# Substitutions in a nanobody against a prophage tail protein

A phenylalanine sits one residue from the end of the target's chain, on a loop that forms one side of the binding site. A short helix and neighbouring strands form the other. The target is the P2-like prophage tail protein X from Novispirillaceae, and the binder is a 118-residue nanobody, numbered sequentially rather than by an antibody scheme. All structures and binding effects here, however plausible, are computed rather than measured.

Target sequence: MRTYAVDQDGIRLDRVVLDAYGTLAGAYEAVIEANPGLAGRIQALMAGDVVNLPSLPNPVQGAALPQRLFD

Starting nanobody: QVQLQESGGGLVQAGGSLRLSCAASGYSIRFYDMGWYRQAPGKEREFVAAISDDGRTKYADSVKGRFTISRDNAKNTVYLQMNSLKPEDTAVYYCAAESIFLPGLLYWGQGTQVTVSS

Co-folded model of the target and the binder:
């Protein structure tokens, strides 16, 4: 699990999740659950907050899915 | 949703060079492994090159020594420098992104056509 260090006040958690995962679907709840100490500040994080970013299982994709870029 | 936009494709003579760019929007590529695939008419999409979030690279055997992948995280852009182009390199080239936090899920660009004539 990697972390994201917030570098300015007022950053929204959902923006961090979009930046790191590319989607909110399934990722936003997982990040909230991994960061219980941030629950009261998810709309306005503070500089110095550390956001834990879990690695998530991938959702099932269509038949055209290629292999992983790296193993 | 993550958006990837390829550019730099076109028509080029065999032996020539092209540089493809892939600009990402809506996210920072620093958390992503990035790659290029290509698809020629009547063939399956095939791997070309990848660069990891920390800068490791890999290449398909058919392009080693001719193509170079690079990334510029400050510009949120990945490049494919293609040298010594051959007619066999003719394809639509697709940029791909894989979040290190969502392994197995690739985001795709719209593709850019590369045509190499003899």

The starting design is the first baseline, and each round modifies the best design so far. Substitutions are always in the binder.

## Round 1: Leu106→Phe

Leu106, in CDR3, grazes the target's Pro66, Gln67 and Leu69. When Leu106→Phe is introduced into the baseline, predicted binding is essentially unchanged. The ring packs against all three, but binder Glu98 stops packing on target Leu69, which may offset the gain. Leucine stays.

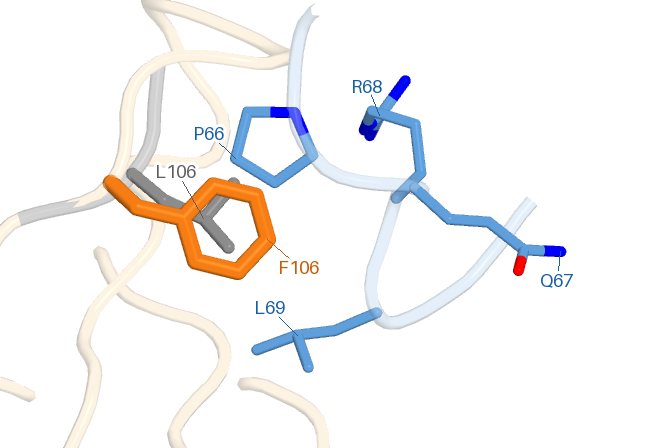
Leu106→Phe beside target Pro66, Gln67 and Leu69, with the old side chain gray, the new one orange and target residues blue. In every panel, a dashed line is a polar contact in that particular model; the discussion ignores those that don't recur across predictions.

## Round 2: Tyr32→Trp and Ser52→Arg

Tyr32, in CDR1, hydrogen-bonds to the target backbone at Asp19 and Gly22, while Ser52, in CDR2, rests on target Phe70. Basically, the pair pushes predicted binding upward. Trp32 bonds to the backbone of target Asp19 and Ala20 and packs across Ala20, Tyr21 and Gly22, and Arg52 still touches Phe70. The broad indole may cover the helix end better, though this round cannot separate the substitutions. Both enter the baseline.

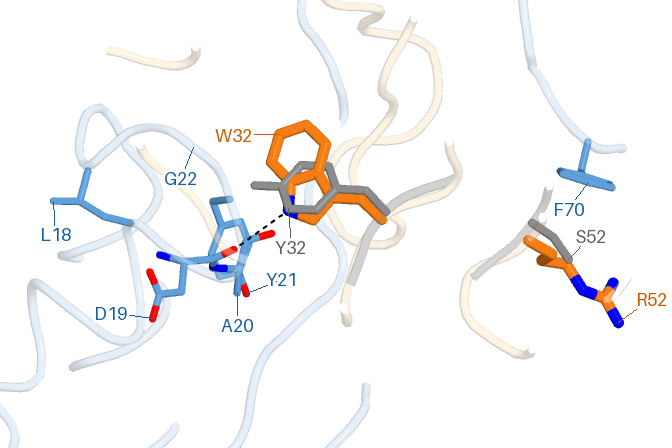
Tyr32→Trp and Ser52→Arg with target Asp19 through Gly22 and Phe70.

## Round 3: Gly26→Asp

Gly26, in CDR1, lightly touches target Leu18. Within the binder, the Gly26→Asp change decreases predicted affinity. No reliable bound structure emerges, so contacts cannot explain the loss. The loop may need glycine's small size or backbone freedom, and glycine is kept.

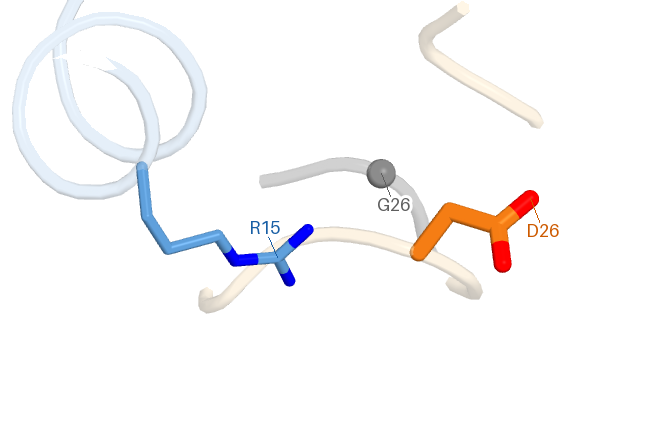
Gly26→Asp near target Arg15.

## Round 4: Phe101→Ile

Phe101, in CDR3, nestles among the target's Arg2, Ala20, Tyr21 and Leu53, and shares a backbone hydrogen bond with its Leu56. Variant Phe101→Ile, modelled against the target, shows a large loss in affinity and is dropped. Its placement is uncertain, but isoleucine branches right beside the backbone and may fit this pocket poorly.

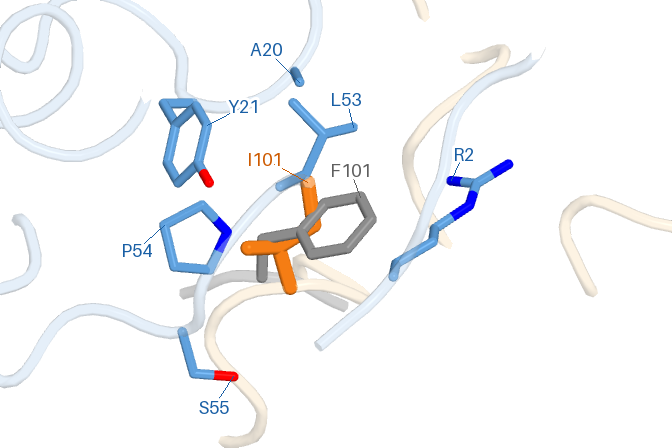
Phe101→Ile among target Arg2, Ala20, Tyr21 and Leu53.

## Round 5: Gly26→Asp and Leu105→Tyr

Gly26 skims target Leu18, and CDR3's Leu105 skims target Asn58. When both substitutions enter the baseline, predicted binding weakens. The complex cannot be modelled with confidence. Asp26 already hurts alone, so the tyrosine's share is unclear, and neither is kept.

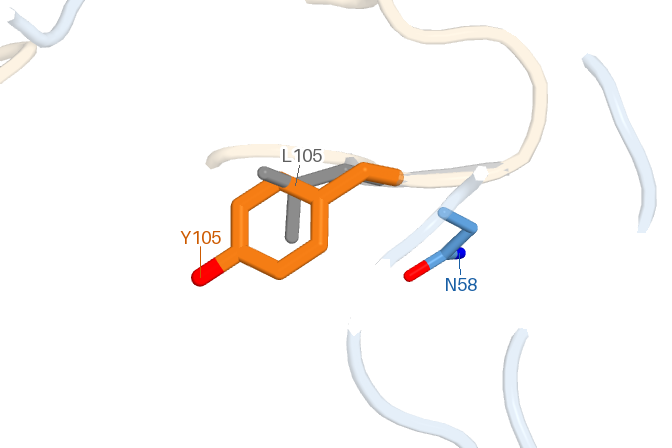
Leu105→Tyr near target Asn58.

## Round 6: Phe101→Tyr and Pro103→Glu

Phe101 fills its pocket by target Tyr21, and nearby Pro103 leans on target Arg68. Basically, this pair pushes predicted binding downward, again without a dependable structure. Burying a hydroxyl or losing proline's rigidity could each be costly. The baseline stands.

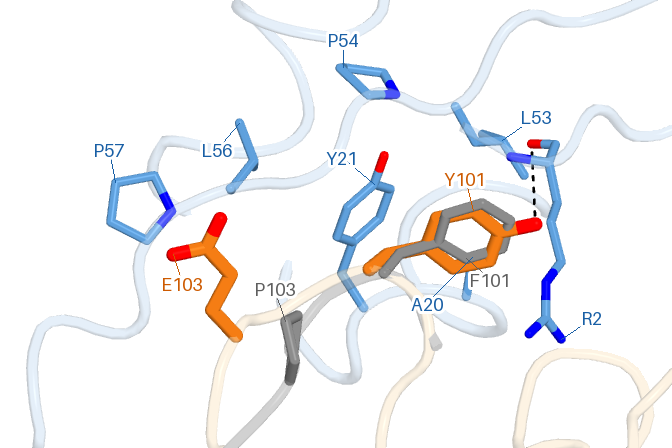
Phe101→Tyr and Pro103→Glu with target Arg2, Tyr21, Leu53 and Leu56.

## Round 7: Phe31→Trp

Phe31, in CDR1, packs against the target's Tyr4, Asp19, Ala20 and Leu53. Within the binder, the Phe31→Trp change greatly increases predicted affinity. Trp31 keeps Tyr4, Ala20 and Leu53 and leaves Asp19. It finds no new partner, so the likely benefit is a larger ring fitting the same mostly nonpolar patch more fully. Trp31 is carried forward.

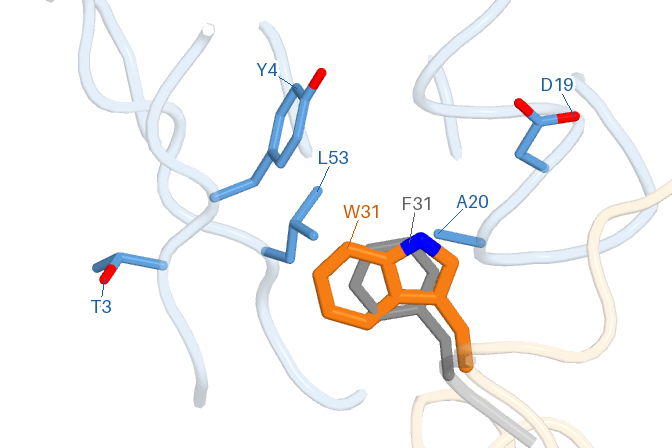
Phe31→Trp against target Tyr4, Asp19, Ala20 and Leu53.

## Round 8: Leu105→Tyr

In the current baseline, Leu105 packs on target Pro59. Variant Leu105→Tyr, modelled against the target, shows a loss in affinity. The tyrosine only brushes Pro59, suggesting that a bulky ring finds no useful surface here. It is discarded.

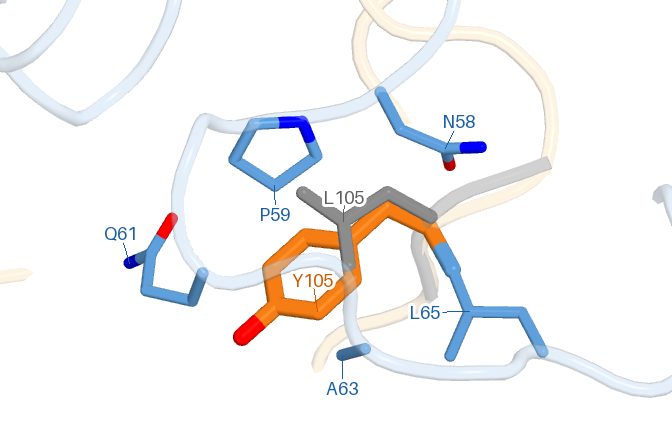
Leu105→Tyr near target Asn58, Pro59 and Gln61.

## Round 9: Lys58→Ala and Leu105→Asp

The binder's Lys58, in CDR2, hydrogen-bonds to the backbone of target Leu69 and packs on Phe70, while Leu105 lies on target Pro59. When the two substitutions are introduced, predicted binding improves. Ala58 just reaches target Phe70, and Asp105 grazes target Asn58 and Pro59, so the thinner contacts do not explain the gain. A more negative binder might suit the site's arginines, but neither change is isolated. Both join the baseline.

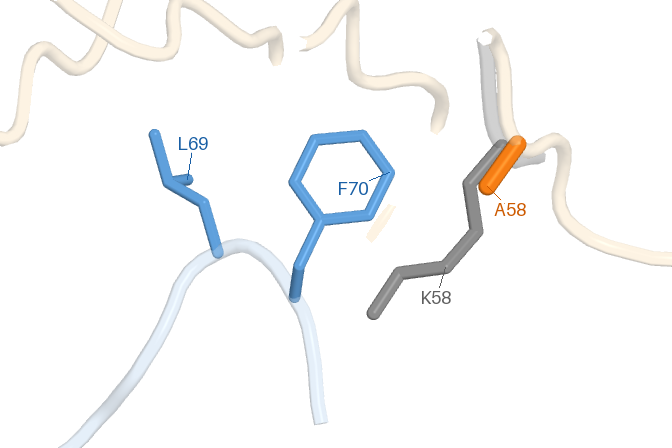
Lys58→Ala beside target Leu69 and Phe70.

## Round 10: Tyr27→Ile

Tyr27, in CDR1, packs on target Asp19. Basically, Tyr27→Ile pushes predicted binding upward. Ile27 makes only glancing contact with target Leu18, Asp19 and Gly22, and binder Trp32 loses its bond to target Ala20. The contacts offer no clear reason, although a smaller side chain may let the loop settle better. Ile27 is adopted.

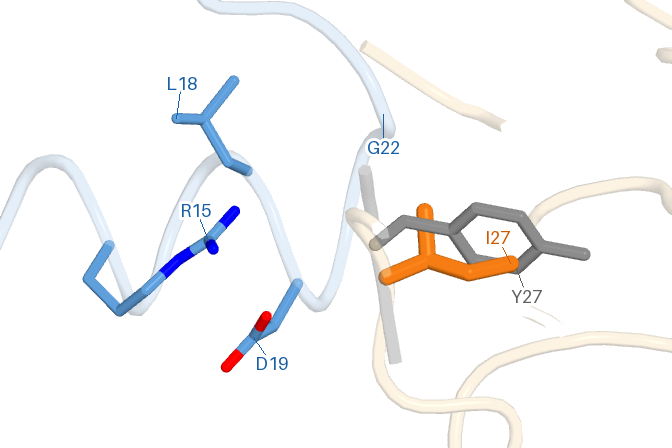
Tyr27→Ile near target Leu18, Asp19 and Gly22.

## Round 11: Trp32→His and Asp53→Tyr

Trp32 bonds to the backbone of target Asp19 and covers Ala20 through Gly22. The binder's Asp53, in CDR2, forms a salt bridge with target Arg2. Within the binder, these changes sharply decrease predicted affinity. His32 touches only Ala20, and Tyr53 packs on and hydrogen-bonds to Arg2 without pairing its charge. Lost coverage and the lost salt bridge could both contribute, and neither substitution is kept.

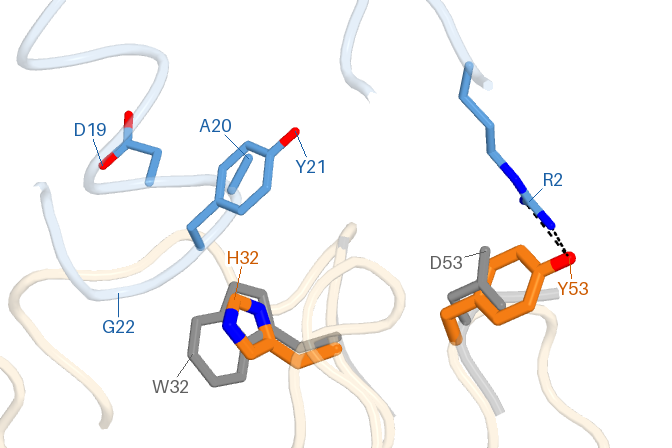
Trp32→His and Asp53→Tyr with target Arg2 and Asp19 through Gly22.

## Round 12: Glu98→Tyr and Leu106→Phe

Glu98, in CDR3, packs on target Arg68 and Leu69, forming a salt bridge with the first and a hydrogen bond to the backbone of the second. Leu106 packs on target Gln67 and Leu69. This double variant, modelled against the target, shows a large loss in affinity and is set aside.

Tyr98 loses both polar links and lies on target Leu65 and Leu69, while Phe106 moves to target Ala63 and Leu65. Binder Ser99 and Ile100 also lose contacts. Since Phe106 alone is neutral in an earlier baseline, Glu98 is the likelier cause, probably because it holds the target's terminal loop in place.

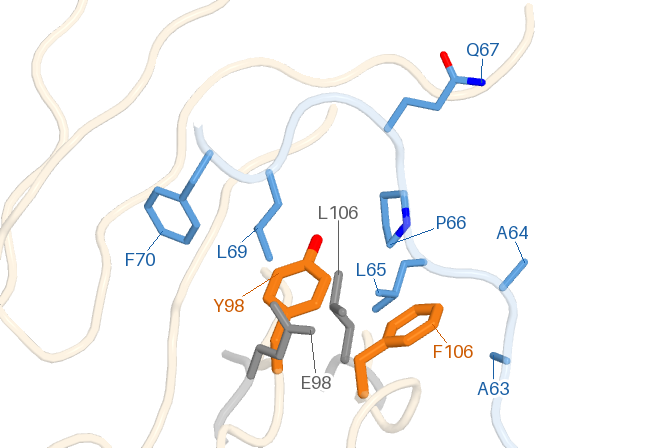
Glu98→Tyr and Leu106→Phe with target Ala63, Leu65, Gln67 and Leu69.

## Round 13: Leu106→Gln

Leu106 rests against target Gln67 and Leu69. When Leu106→Gln is introduced, predicted binding weakens. Gln106 hydrogen-bonds to the backbone of Gln67 but gives up the packing, and binder Glu98 again stops packing on Leu69. With phenylalanine tolerated on its own, the position seems to prefer a nonpolar side chain. Leucine remains.

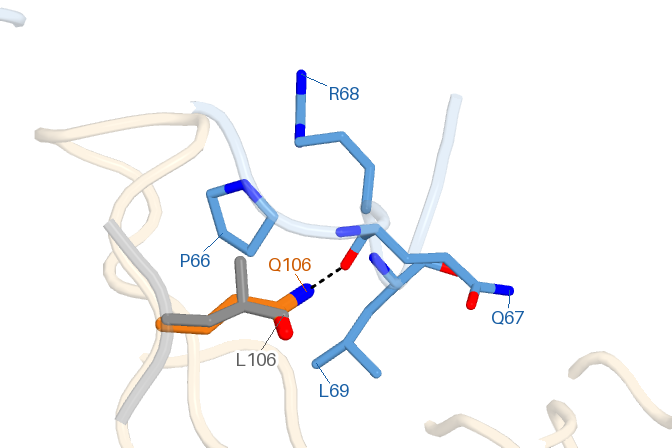
Leu106→Gln beside target Pro66 through Leu69.

## Round 14: Ser28→Ala and Trp32→Tyr

Ser28, in CDR1, packs on target Asp19 and shares a backbone hydrogen bond with it, while Trp32 spans the helix end. Basically, the pair pushes predicted binding downward. Ala28 preserves both contacts. Tyr32 bonds to the backbone of target Ala20 and Gly22 but packs only on Ala20, making reduced coverage the more likely, though unproven, cause. The baseline is unchanged.

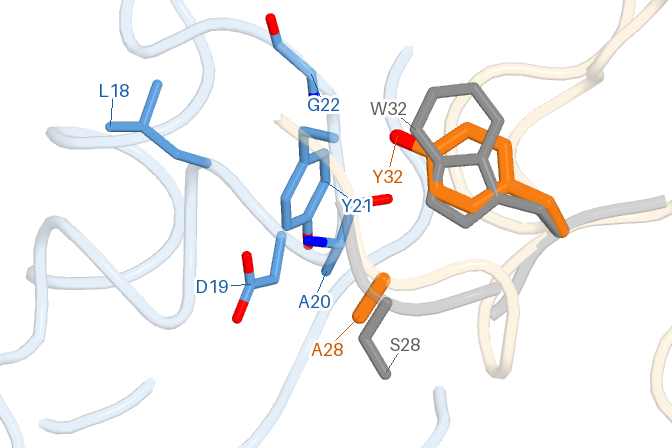
Ser28→Ala and Trp32→Tyr along target Asp19 through Gly22.

## Round 15: Trp31→Met

Trp31 packs on the target's Tyr4, Ala20 and Leu53. Within the binder, the Trp31→Met change decreases predicted affinity. Met31 touches Tyr4, Asp19 and Ala20 but misses Leu53. As tryptophan also outperforms phenylalanine, the patch appears to reward a broad, rigid surface. Trp31 stays.

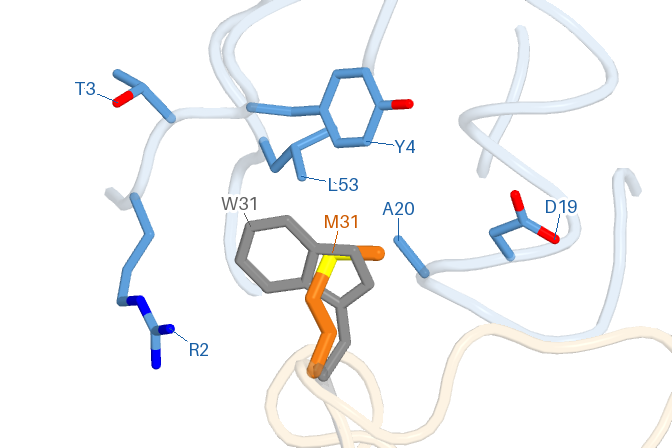
Trp31→Met against target Tyr4, Asp19, Ala20 and Leu53.

## Round 16: Phe101→Leu

Phe101 now contacts target Ser55 as well as Arg2, Ala20, Tyr21 and Leu53. Variant Phe101→Leu, modelled against the target, shows essentially no change in affinity. Leu101 retains Arg2, Tyr21, Leu53 and the backbone bond to target Leu56. Unlike isoleucine, leucine branches at the same carbon as phenylalanine, so shape may matter more than aromaticity, though the baselines differ. Phe101 is retained.

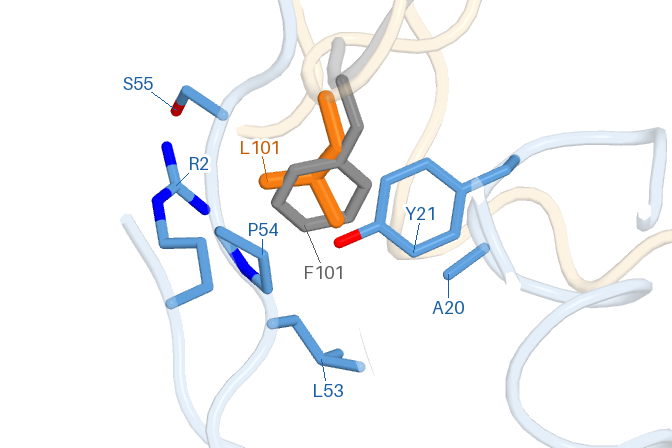
Phe101→Leu among target Arg2, Tyr21, Leu53 and Ser55.

## Round 17: Arg52→Gly

Arg52 packs on target Phe70. When Arg52→Gly is introduced, predicted binding is about the same. Gly52 hardly reaches Phe70, but binder Arg56 now packs there and may compensate. Arg52 stays, yet its apparent dispensability points toward Trp32 as the source of round 2's gain.

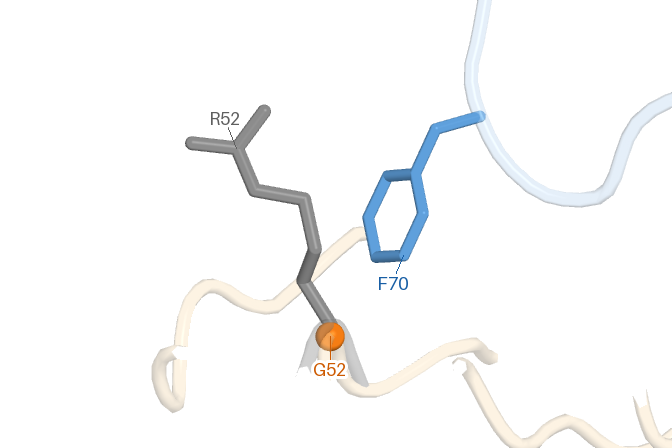
Arg52→Gly beside target Phe70.

## The resulting design

The best design is the baseline from round 10, carrying Tyr27→Ile, Phe31→Trp, Tyr32→Trp, Ser52→Arg, Lys58→Ala and Leu105→Asp. It is predicted to bind far better than the start, with a confidently modelled interface.

Final sequence: QVQLQESGGGLVQAGGSLRLSCAASGISIRWWDMGWYRQAPGKEREFVAAIRDDGRTAYADSVKGRFTISRDNAKNTVYLQMNSLKPEDTAVYYCAAESIFLPGDLYWGQGTQVTVSS

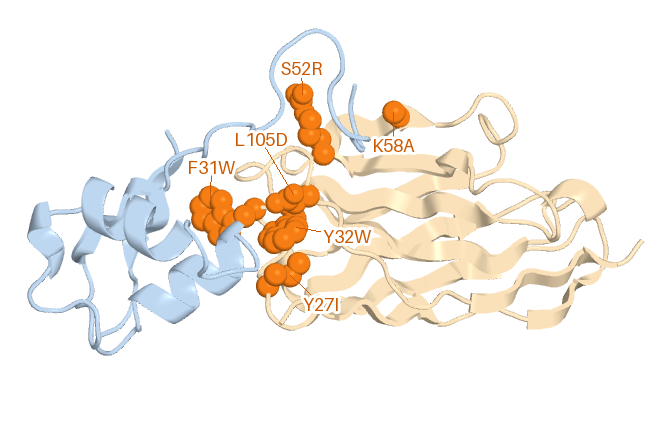
The whole final complex, with the target pale blue, the binder pale orange and side chains that differ from the start as orange spheres.

## What this target wants

Around the target's helix, the predictions favor broad nonpolar surfaces. Tryptophan at binder position 31, against target Tyr4, Ala20 and Leu53, gives the largest predicted gain. A second tryptophan at 32 covers target Ala20 through Gly22, although it is only tested alongside other changes. The pocket by target Tyr21 takes phenylalanine or leucine at binder position 101.

The predictions also favor keeping two acidic residues, binder Glu98 facing target Arg68 and binder Asp53 facing target Arg2, with the evidence coming from paired substitutions. Binder position 106 suits a nonpolar side chain beside target Leu69. Isoleucine is preferred to tyrosine at 27, position 52 is permissive, and Ala58 with Asp105 helps as a pair.

In the binder, the predictions argue against aspartate at 26, smaller side chains at 31 or 32, isoleucine at 101, tyrosine at 105, glutamine at 106 and the loss of either salt bridge.